The surface this nanobody covers is a largely hydrophobic patch of neighbouring strands, bordered by a helix and by loops that include the end of the chain. It belongs to 5-formyltetrahydrofolate cyclo-ligase from Bacteriovorax. Every structure and every shift in binding described here comes from a computer model judging predicted interfaces, and none is measured.

The target sequence is MGTKTELRLALKQKLGVLNESEQLKLSQKLSSNLRQLLNDLGVIQKNLVIGVYAPIEREPKWFTSLDESFHKLTAYPAFESGVMLFKKATLSELVESQDFGVTIFGPKAQAQVVEPQVLLIPGLGFGTKGERLGRGKGFYDRYLESHPVIKIGVAFEMQMENDIPTEAHDIKMDFVVTDQEVYITNR

The starting nanobody is DVQLVESGGGSVQAGGSLRLSCAASGKIPLAYLMGWFRQAPGKEREGVAAGNFFLDITYYADSVKGRFTVSLDNAENTVYLQMNSLKPEDTALYYCAAFFPSGGFGSGKVKYAYWGQGTQVTVSS

Predicted complex (target, then binder):
């Protein structure tokens, strides 16, 4: 409502000043930090399937510093009857759809449904204690309520905010990965 | 508000076995590793064995691979260290810990750790 709506607008405008070259440069730094975190977690070594997202607008391109072997470990969000789930797919396998007033890319309808144990979670803003300000649709919040996962917020450093309004029921990230740092949020 | 309580330490002859237990209270985040560190007199603390049991991933120091096994009993919320073929150089104060994965396991310099108070293991030749 008031403060969250105002903060969403401000963050969208802050992101809107990035050109594509700047977005790519920051994404490369972020992706390098993400690779290190995934190595530290053992996700890559164990070949665990990780839930990711297809970047829209100025979202970080999390994949830019990850090699081909990683591309086979991904699952992307899909929506069936208004419910979010994950399906195994690579970036090149995604198909276009029109959802929520925008063109988005998602897995084919027949792709295998999976339940990843680690998720990359986008948002408009994040706090150092794992607070997340999403786009306001609540899909990730609802998914996380019923699925135990390791939660990695993914954002540019300019999206970090000290005073994100949160409520007791809001789901917090375990890590936030930016172009500058990996924040460990439970301490 | 996590508390870790170790037990099972003691004295044993070289070649023997011991099983350490670490009962955890409170909620440990899914991303945490749980496991064991040790410190011999006059030496730096070092990682022994740890795992992320949600992801089913385990780590062992080279010096203990094949001899030690770390495991979790979900029903008892208890982490175990089974130590077989013990050697005098395994003598140390053993600590249970729950900590974030930050690359510090081997050196014992981990971030945001909850620590137990330690249990002594003594291996005589």
């Amino acid at each position: 409502m008031g403060t969250k709506t105002e903060l969403r607008l401000a963050l969208k405008q802050k992101l809107g000043v990035l050109n594509e070259s700047e977005q790519l440069k920051l994404s490369q730094k972020l992706s390098s930090n993400l690779r290190q975190l995934l190595n530290d977690l053992g996700v890559i070594q164990k070949n665990l399937v990780i839930g990711v997202y297809a970047p829209i607008e100025r979202e970080p391109k999390w994949f830019t510093s990850l090699d081909e072997s990683f591309h086979k470990l991904t699952a992307y969000p899909a929506f069936e009857s208004g419910v979010m789930l994950f399906k195994k797919a690579t970036l090149s396998e995604l198909v276009e759809s029109q959802d929520f007033g925008v063109t988005i890319f998602g897995p084919k309808a027949q792709a295998q449904v999976v339940e990843p144990q680690v998720l990359l979670i986008p948002g408009l803003g994040f706090g150092t204690k794992g607070e997340r300000l999403g786009r306001g649709k609540g899909f990730y919040d609802r998914y996380l309520e019923s699925h135990p996962v390791i939660k990695i917020g993914v954002a540019f450093e300019m999206q970090m905010e000290n005073d994100i309004p949160t409520e007791a029921h809001d789901i917090k990230m375990d890590f936030v990965v930016t172009d500058q740092e990996v924040y460990i949020t439970n301490r | 508000d996590v508390q870790l309580v170790e037990s099972g330490g003691g004295s044993v002859q070289a070649g023997g076995s011991l099983r350490l237990s670490c009962a955890a209270s409170g909620k440990i985040p899914l991303a945490y590793l749980m496991g064991w560190f040790r410190q011999a007199p006059g030496k730096e603390r070092e990682g022994v064995a740890a795992g992320n049991f949600f992801l089913d991933i385990t780590y062992y120091a080279d010096s203990v691979k094949g001899r030690f096994t770390v495991s979790l009993d979900n029903a008892e919320n208890t982490v175990y260290l089974q130590m077989n073929s013990l050697k005098p150089e395994d003598t140390a104060l053993y600590y249970c810990a729950a900590f974030f994965p930050s690359g510090g396991f081997g050196s014992g310099k981990v971030k945001y750790a909850y620590w137990g108070q330690g249990t002594q293991v003594t291996v005589s030749s």

Numbering runs sequentially along each chain, without an antibody scheme. At the outset, the binder's CDR1 lays Pro29 against the target's Asn186, Leu30 against Pro148 and Val149, and Ala31 against Ile150 and Phe175. From CDR2, Phe54 and Leu55 cover the area around the target's Gln117 and Ile150, while Ile57 meets Gly42 and Lys46. CDR3 contributes Phe100 and Tyr112. Each step makes changes to the binder and is compared with the reference, the best design so far.

The first step combines p.Phe100Ile, p.Ser102Tyr and p.Tyr112Asp in CDR3, and is predicted to bind far better. Ile100 keeps the phenylalanine's contacts with the target's Phe175 and Ile184, and position 102 still only grazes the target's Asp40. Where Tyr112 rested on the target's Ile184 and Arg187, Asp112 forms a salt bridge with that arginine. Pairing opposite charges is a plausible benefit, but the three changes share the credit. All enter the reference.

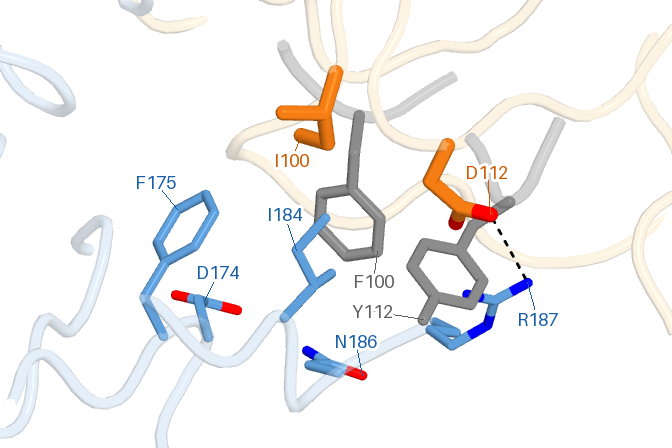
The changes p.Phe100Ile and p.Tyr112Asp near the target's Phe175, Ile184 and Arg187, with old side chains gray, new ones orange and target residues blue. Throughout, dashed lines are the polar contacts of just the one model drawn; the description keeps to bonds found in a majority of the models.

Next come p.Pro29Phe in CDR1 with p.Phe54Ala and p.Leu55Phe in CDR2, together predicted to be very harmful. The model cannot place this variant reliably, so only the old contacts offer clues. Alanine lacks the ring that covered the target's Gln117, Pro148, Val149 and Ile150, and the two new phenylalanines may be too bulky for their sites. The reference stands.

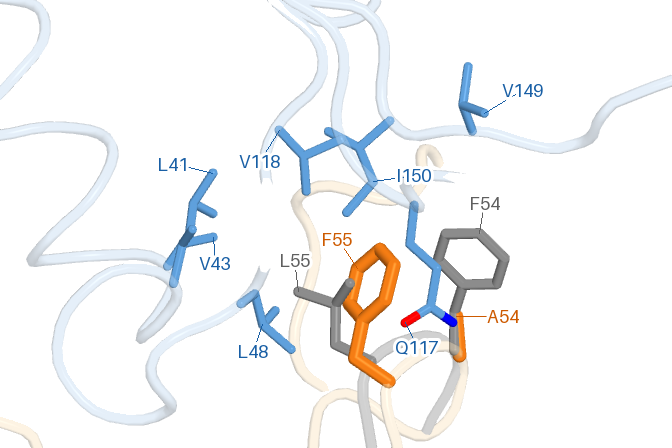
The changes p.Leu55Phe and p.Phe54Ala, laid onto the reference pose, near the target's Leu48, Gln117, Val149 and Ile150.

With p.Leu30Asp, p.Asn52Gln and p.Gly103Ala, one in each CDR, the nanobody is expected to be a much weaker binder. Leu30 lay against the target's Pro148, whereas Asp30 finds no lasting partner, perhaps because a charge suits that nonpolar spot poorly. Position 52 stays at the fringe of the target's Ile150. Although the Ala103 backbone gains a hydrogen bond to the target's Asp40, the pose shifts and Phe54 loses its hold on the target's Gln117. None is kept.

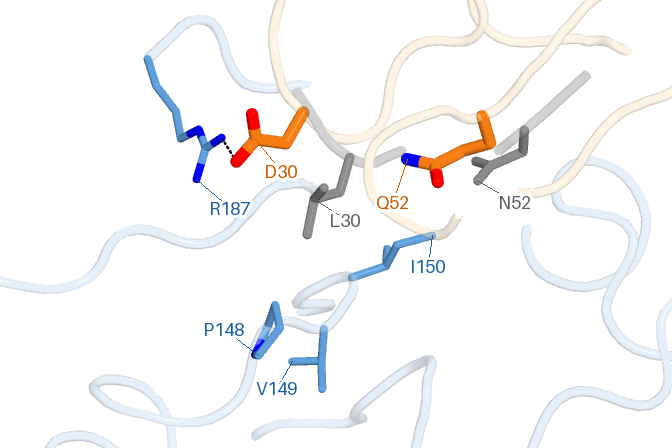
The changes p.Leu30Asp and p.Asn52Gln, with the target's Pro148, Val149, Ile150 and Arg187.

The single CDR1 change p.Leu33Pro is predicted to stabilize the complex. Neither residue makes steady contact with the target, yet new contacts appear elsewhere. The binder's Tyr32 settles on the target's Ile184, Leu55 reaches Val118, and Tyr59 hydrogen-bonds to the backbone of Leu41. Proline restricts backbone motion, so it may help by holding the loop in a suitable shape. Pro33 is carried forward.

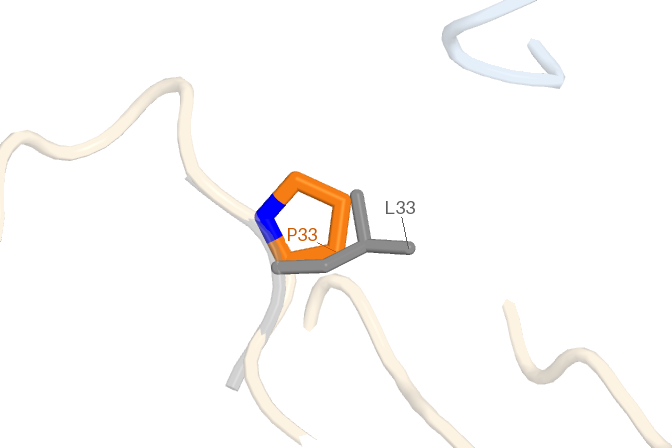
The change p.Leu33Pro, with no target residue close enough to be drawn.

The following step joins p.Leu30Ile and p.Met34Ile in CDR1 to p.Lys111Arg in CDR3, and is predicted to be helpful. Leu30 by now only skims the target, while Ile30 sits against its Val149 and Ile150. Position 34 has no steady contact either way. Lys111 lay along the target's Val182 and Ile184, but Arg111 forms a salt bridge with Asp40 on the helix. Closer packing and the charge pair could both contribute, and this design becomes the reference.

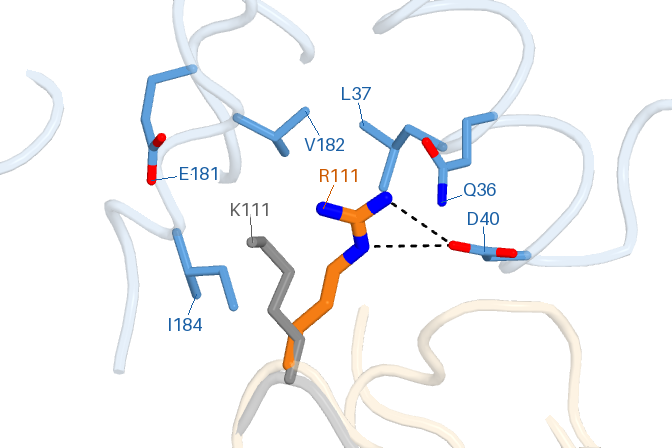
The change p.Lys111Arg among the target's Leu37, Asp40, Val182 and Ile184.

On its own, p.Tyr32Ala in CDR1 is predicted to destabilize the complex greatly. The tyrosine packed against the target's Ile184, and alanine leaves no lasting contact. The binder's Arg111 picks up Ile184 and Tyr59 leans on the target's Leu41, without making up the loss. The ring probably covers hydrophobic surface that a methyl group cannot reach. Tyr32 stays.

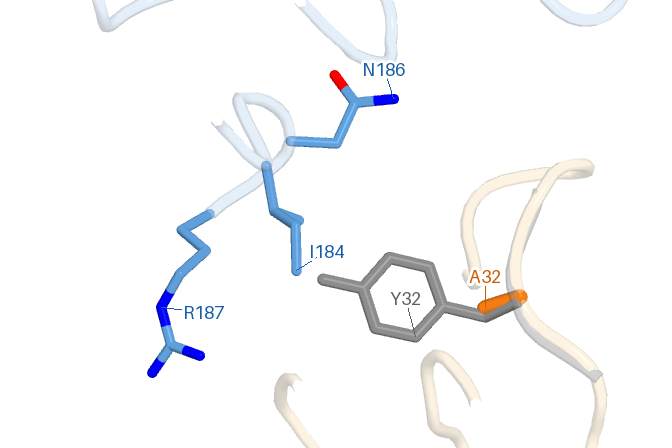
The change p.Tyr32Ala beside the target's Ile184, Asn186 and Arg187.

A variant carrying p.Tyr32Leu, p.Leu55Tyr and p.Arg111Asn, spread across the three CDRs, is predicted to bind far worse. No dependable pose emerges. It gives up the ring on the target's Ile184 and the positive charge beside Asp40, and brings a larger, more polar side chain to the site formed by Leu48, Gln117, Val118 and Ile150. Any of these could be responsible, and all are dropped.

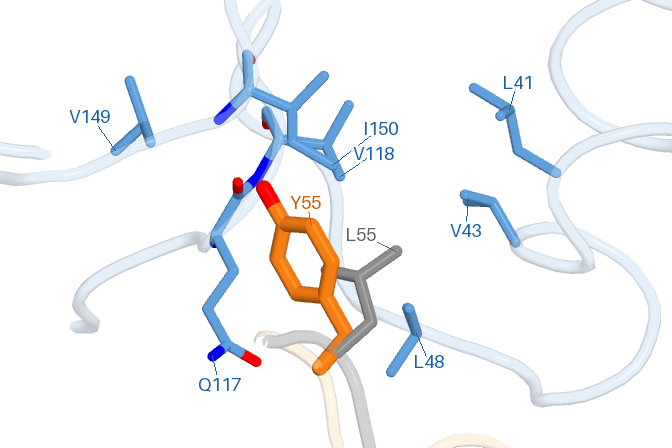
The change p.Leu55Tyr, laid onto the reference pose, near the target's Leu48, Gln117, Val118 and Ile150.

The CDR3 change p.Tyr114Phe is predicted to be harmless, leaving binding about the same. Tyrosine only brushed the target's Arg187; phenylalanine packs against it, as the binder's Asp112 now does too. The hydroxyl seems dispensable, but the added contact brings no clear gain, so the reference keeps Tyr114.

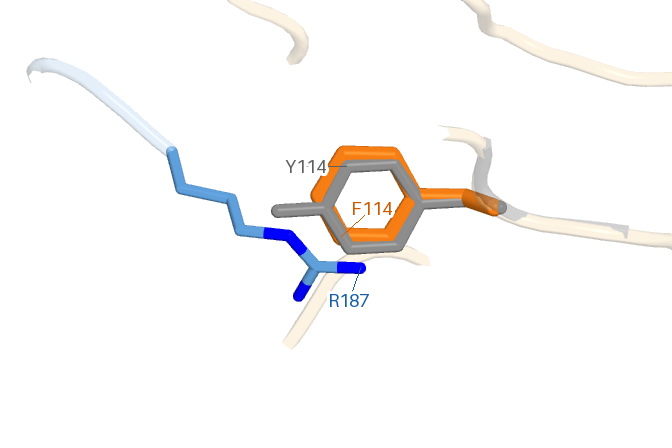
The change p.Tyr114Phe next to the target's Arg187.

Combining p.Phe54Thr and p.Leu55Tyr in CDR2 with p.Ile100Thr in CDR3 gives what is expected to be a far weaker binder. Its position on the target is uncertain. Small, polar threonines replace the groups that covered the target's Val149 and Ile150 on one side and Phe175 and Ile184 on the other. Lost hydrophobic burial is a reasonable explanation, though Tyr55 may add to the cost. The reference is unchanged.

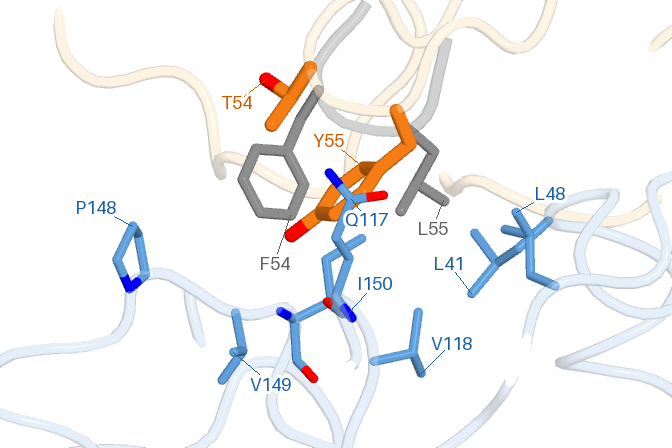
The changes p.Leu55Tyr and p.Phe54Thr, laid onto the reference pose, near the target's Leu48, Gln117, Val149 and Ile150.

Restoring three starting residues through p.Ile34Met, p.Ile100Phe and p.Tyr102Ser is predicted to be strongly harmful. Phe100 actually touches more than isoleucine did, adding the target's Leu37, Asp40 and Leu41, and Arg111 gains a salt bridge with the target's Glu181. However, Ser102 loses the tyrosine's light contact with the helix, Pro29 leaves the target's Asn186 and Arg187, and Ile30 leaves Val149. Met34 has no steady contact. The larger ring may nudge CDR1 out of place, though nothing isolates it. The reversions are discarded.

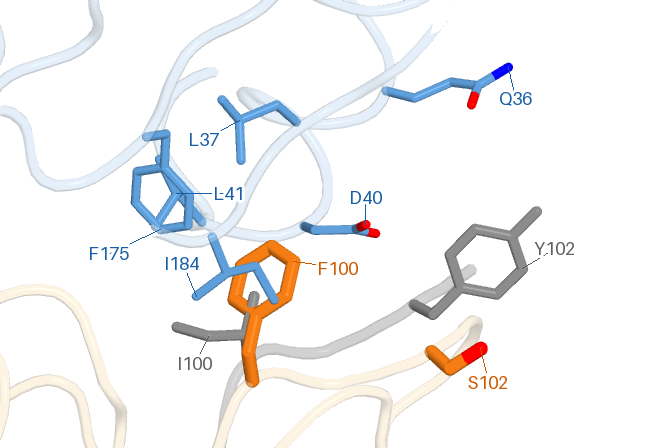
The changes p.Ile100Phe and p.Tyr102Ser near the target's Leu37, Asp40, Leu41, Phe175 and Ile184.

Another step touches every CDR with p.Ile30Tyr, p.Ile57Leu and p.Arg111His, and the prediction is for much worse binding. The model settles on no convincing arrangement. Histidine, shorter and mostly neutral, is a poor substitute in the salt bridge to the target's Asp40. The other changes reshape side chains that lay on the target's Val149 and Ile150 and on Gly42 and Lys46. Their separate effects are unknown, and none is retained.

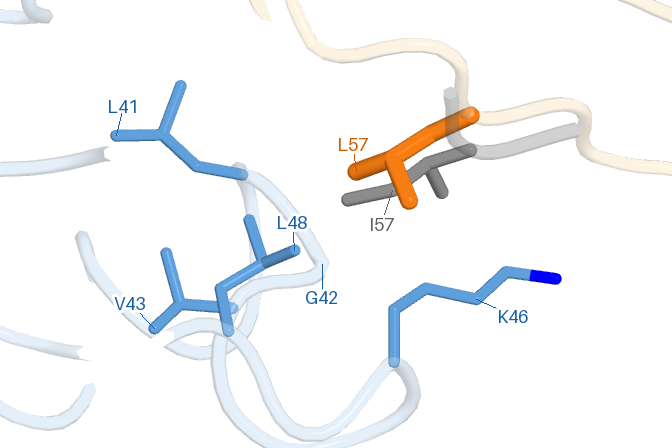
The change p.Ile57Leu beside the target's Gly42, Val43, Lys46 and Leu48.

Tried alone, p.Gly103Ser in CDR3 is predicted to destabilize the complex. The backbone hydrogen bond that Gly103 now makes to the target's Asp40 survives. Farther away, Pro29 loses the target's Arg187, while Tyr59 and Arg111 gain some packing. These contacts do not clearly explain the result; the loop may prefer glycine's backbone freedom. Gly103 remains.

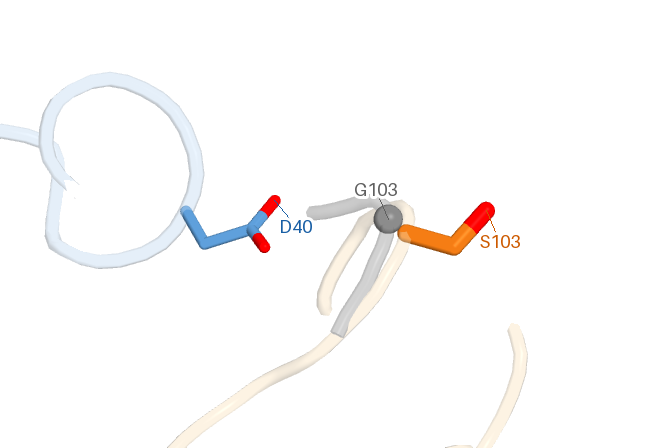
The change p.Gly103Ser beside the target's Asp40.

Together, p.Ala31Met in CDR1 and p.Ile100Leu and p.Gly104Ile in CDR3 are predicted to be severely harmful. There is no trustworthy pose to inspect. Ala31 fitted against the target's Ile150, Asp174 and Phe175, and the Gly104 backbone bonded to Asp40, so bulk at either close approach could cause crowding. Leucine also alters the shape offered to the target's Phe175 and Ile184. The reference holds.

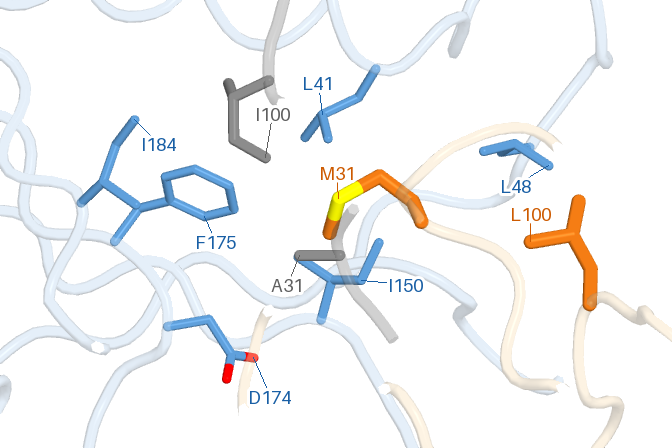
The changes p.Ala31Met and p.Ile100Leu near the target's Ile150, Asp174, Phe175 and Ile184.

The set p.Phe54Leu and p.Thr58Tyr in CDR2 and p.Tyr114Glu in CDR3 is expected to make a much weaker binder. It cannot be docked with confidence. Thr58 and Tyr114 had only glancing contacts, with the target's Lys46 and Arg187 respectively. Suspicion therefore falls on losing the broad Phe54 ring over the target's Pro148, Val149 and Ile150, although the step cannot establish that. These changes are set aside.

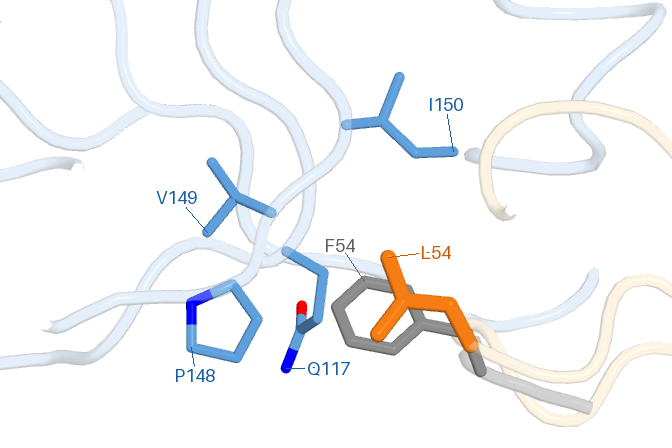
The change p.Phe54Leu against the target's Gln117, Pro148, Val149 and Ile150.

With p.Leu55Phe in CDR2 and p.Gly104Gln and p.Tyr114Asp in CDR3, the complex is predicted to be heavily destabilized. Phe55 keeps the target's Ile150 and gains Val149, but abandons Leu48, Gln117 and Val118. Its neighbour Phe54 loses the target's Gln117 and Val149, and Gln104 lacks the glycine's bond to Asp40. The binder's Asp114 and Asp1 both form salt bridges with the target's Arg187, which apparently cannot offset these losses. The reference is retained.

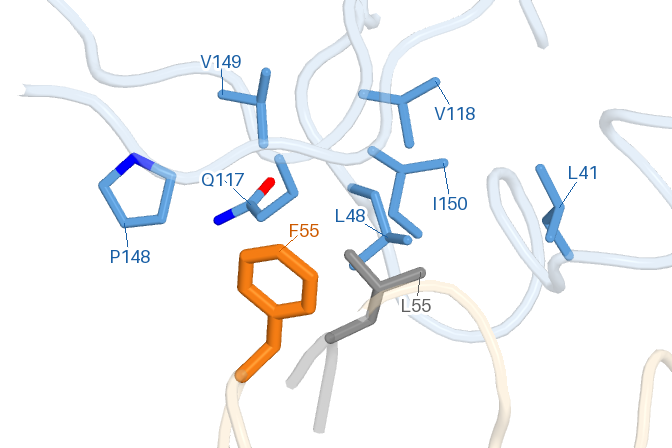
The change p.Leu55Phe among the target's Leu48, Gln117, Val118, Val149 and Ile150.

A design with p.Pro29Ser and p.Ile30Met in CDR1 and p.Tyr59Gln in CDR2 is predicted to bind worse. Proline rested on the target's Asn186 and Arg187, whereas serine merely grazes Asp174 and Asn186. Met30 trades the target's Ile150 for Pro148. Gln59 loses the tyrosine's hydrogen bonds to the backbone of the target's Leu41 and Gly42, perhaps for lack of reach. Several edges seem to loosen at once, and the changes are not adopted.

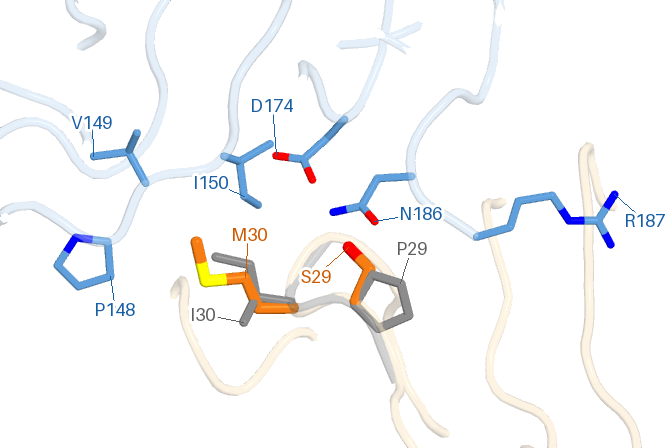
The changes p.Ile30Met and p.Pro29Ser near the target's Pro148, Val149, Ile150, Asp174 and Asn186.

The combination of p.Leu55Ile and p.Thr58Trp in CDR2 with p.Tyr114Ile in CDR3 is predicted to bind far worse. The model offers no reliable placement. Isoleucine branches nearer the backbone than leucine and may fit the target's Leu48, Val118 and Ile150 less well, but the bulky Trp58 or the lost ring at 114 could also matter. The reference stays as it is.

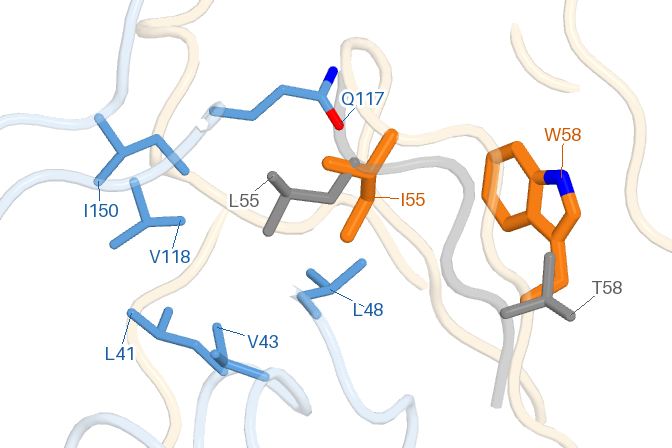
The changes p.Leu55Ile and p.Thr58Trp, laid onto the reference pose, near the target's Leu48, Gln117, Val118 and Ile150.

The best design overall is the reference from the fifth step, carrying p.Leu30Ile, p.Leu33Pro, p.Met34Ile, p.Phe100Ile, p.Ser102Tyr, p.Lys111Arg and p.Tyr112Asp. It is predicted to bind far better than the start, with a confidently modelled interface.

Its sequence is DVQLVESGGGSVQAGGSLRLSCAASGKIPIAYPIGWFRQAPGKEREGVAAGNFFLDITYYADSVKGRFTVSLDNAENTVYLQMNSLKPEDTALYYCAAFIPYGGFGSGKVRDAYWGQGTQVTVSS

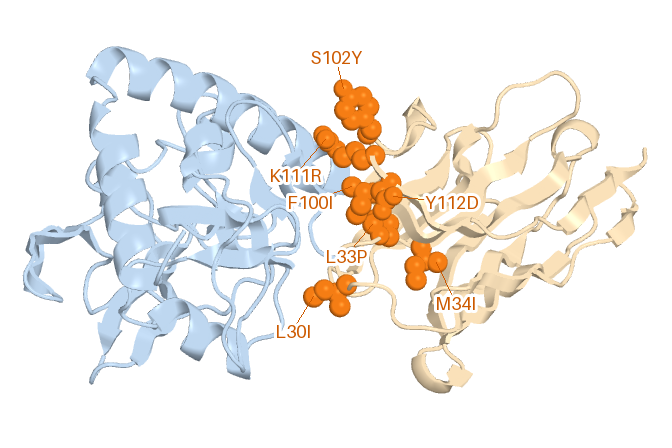
The whole final complex, with the target pale blue, the binder pale orange and side chains that differ from the start as orange spheres.

For this target, the predictions favor well-fitted hydrophobic side chains at the centre. The binder's Ile30, Ala31, Phe54 and Leu55 surround the target's Ile150, while Tyr32 and Ile100 cover Ile184. Around the edge, the favored design offers the target's Asp40 a positive Arg111 and the backbones of Gly103 and Gly104, gives Arg187 a negative Asp112, and reaches the helix backbone with Tyr59. Single changes most directly support tyrosine at 32, proline at 33 and glycine at 103, and suggest that either tyrosine or phenylalanine serves at 114. The other preferences rest on grouped changes and are less certain. The predictions argue against shrinking the rings at 32 and 54, reshaping Leu55, placing polar groups on the hydrophobic patch, enlarging the CDR3 glycines, or seeking extra salt bridges at the expense of the central fit.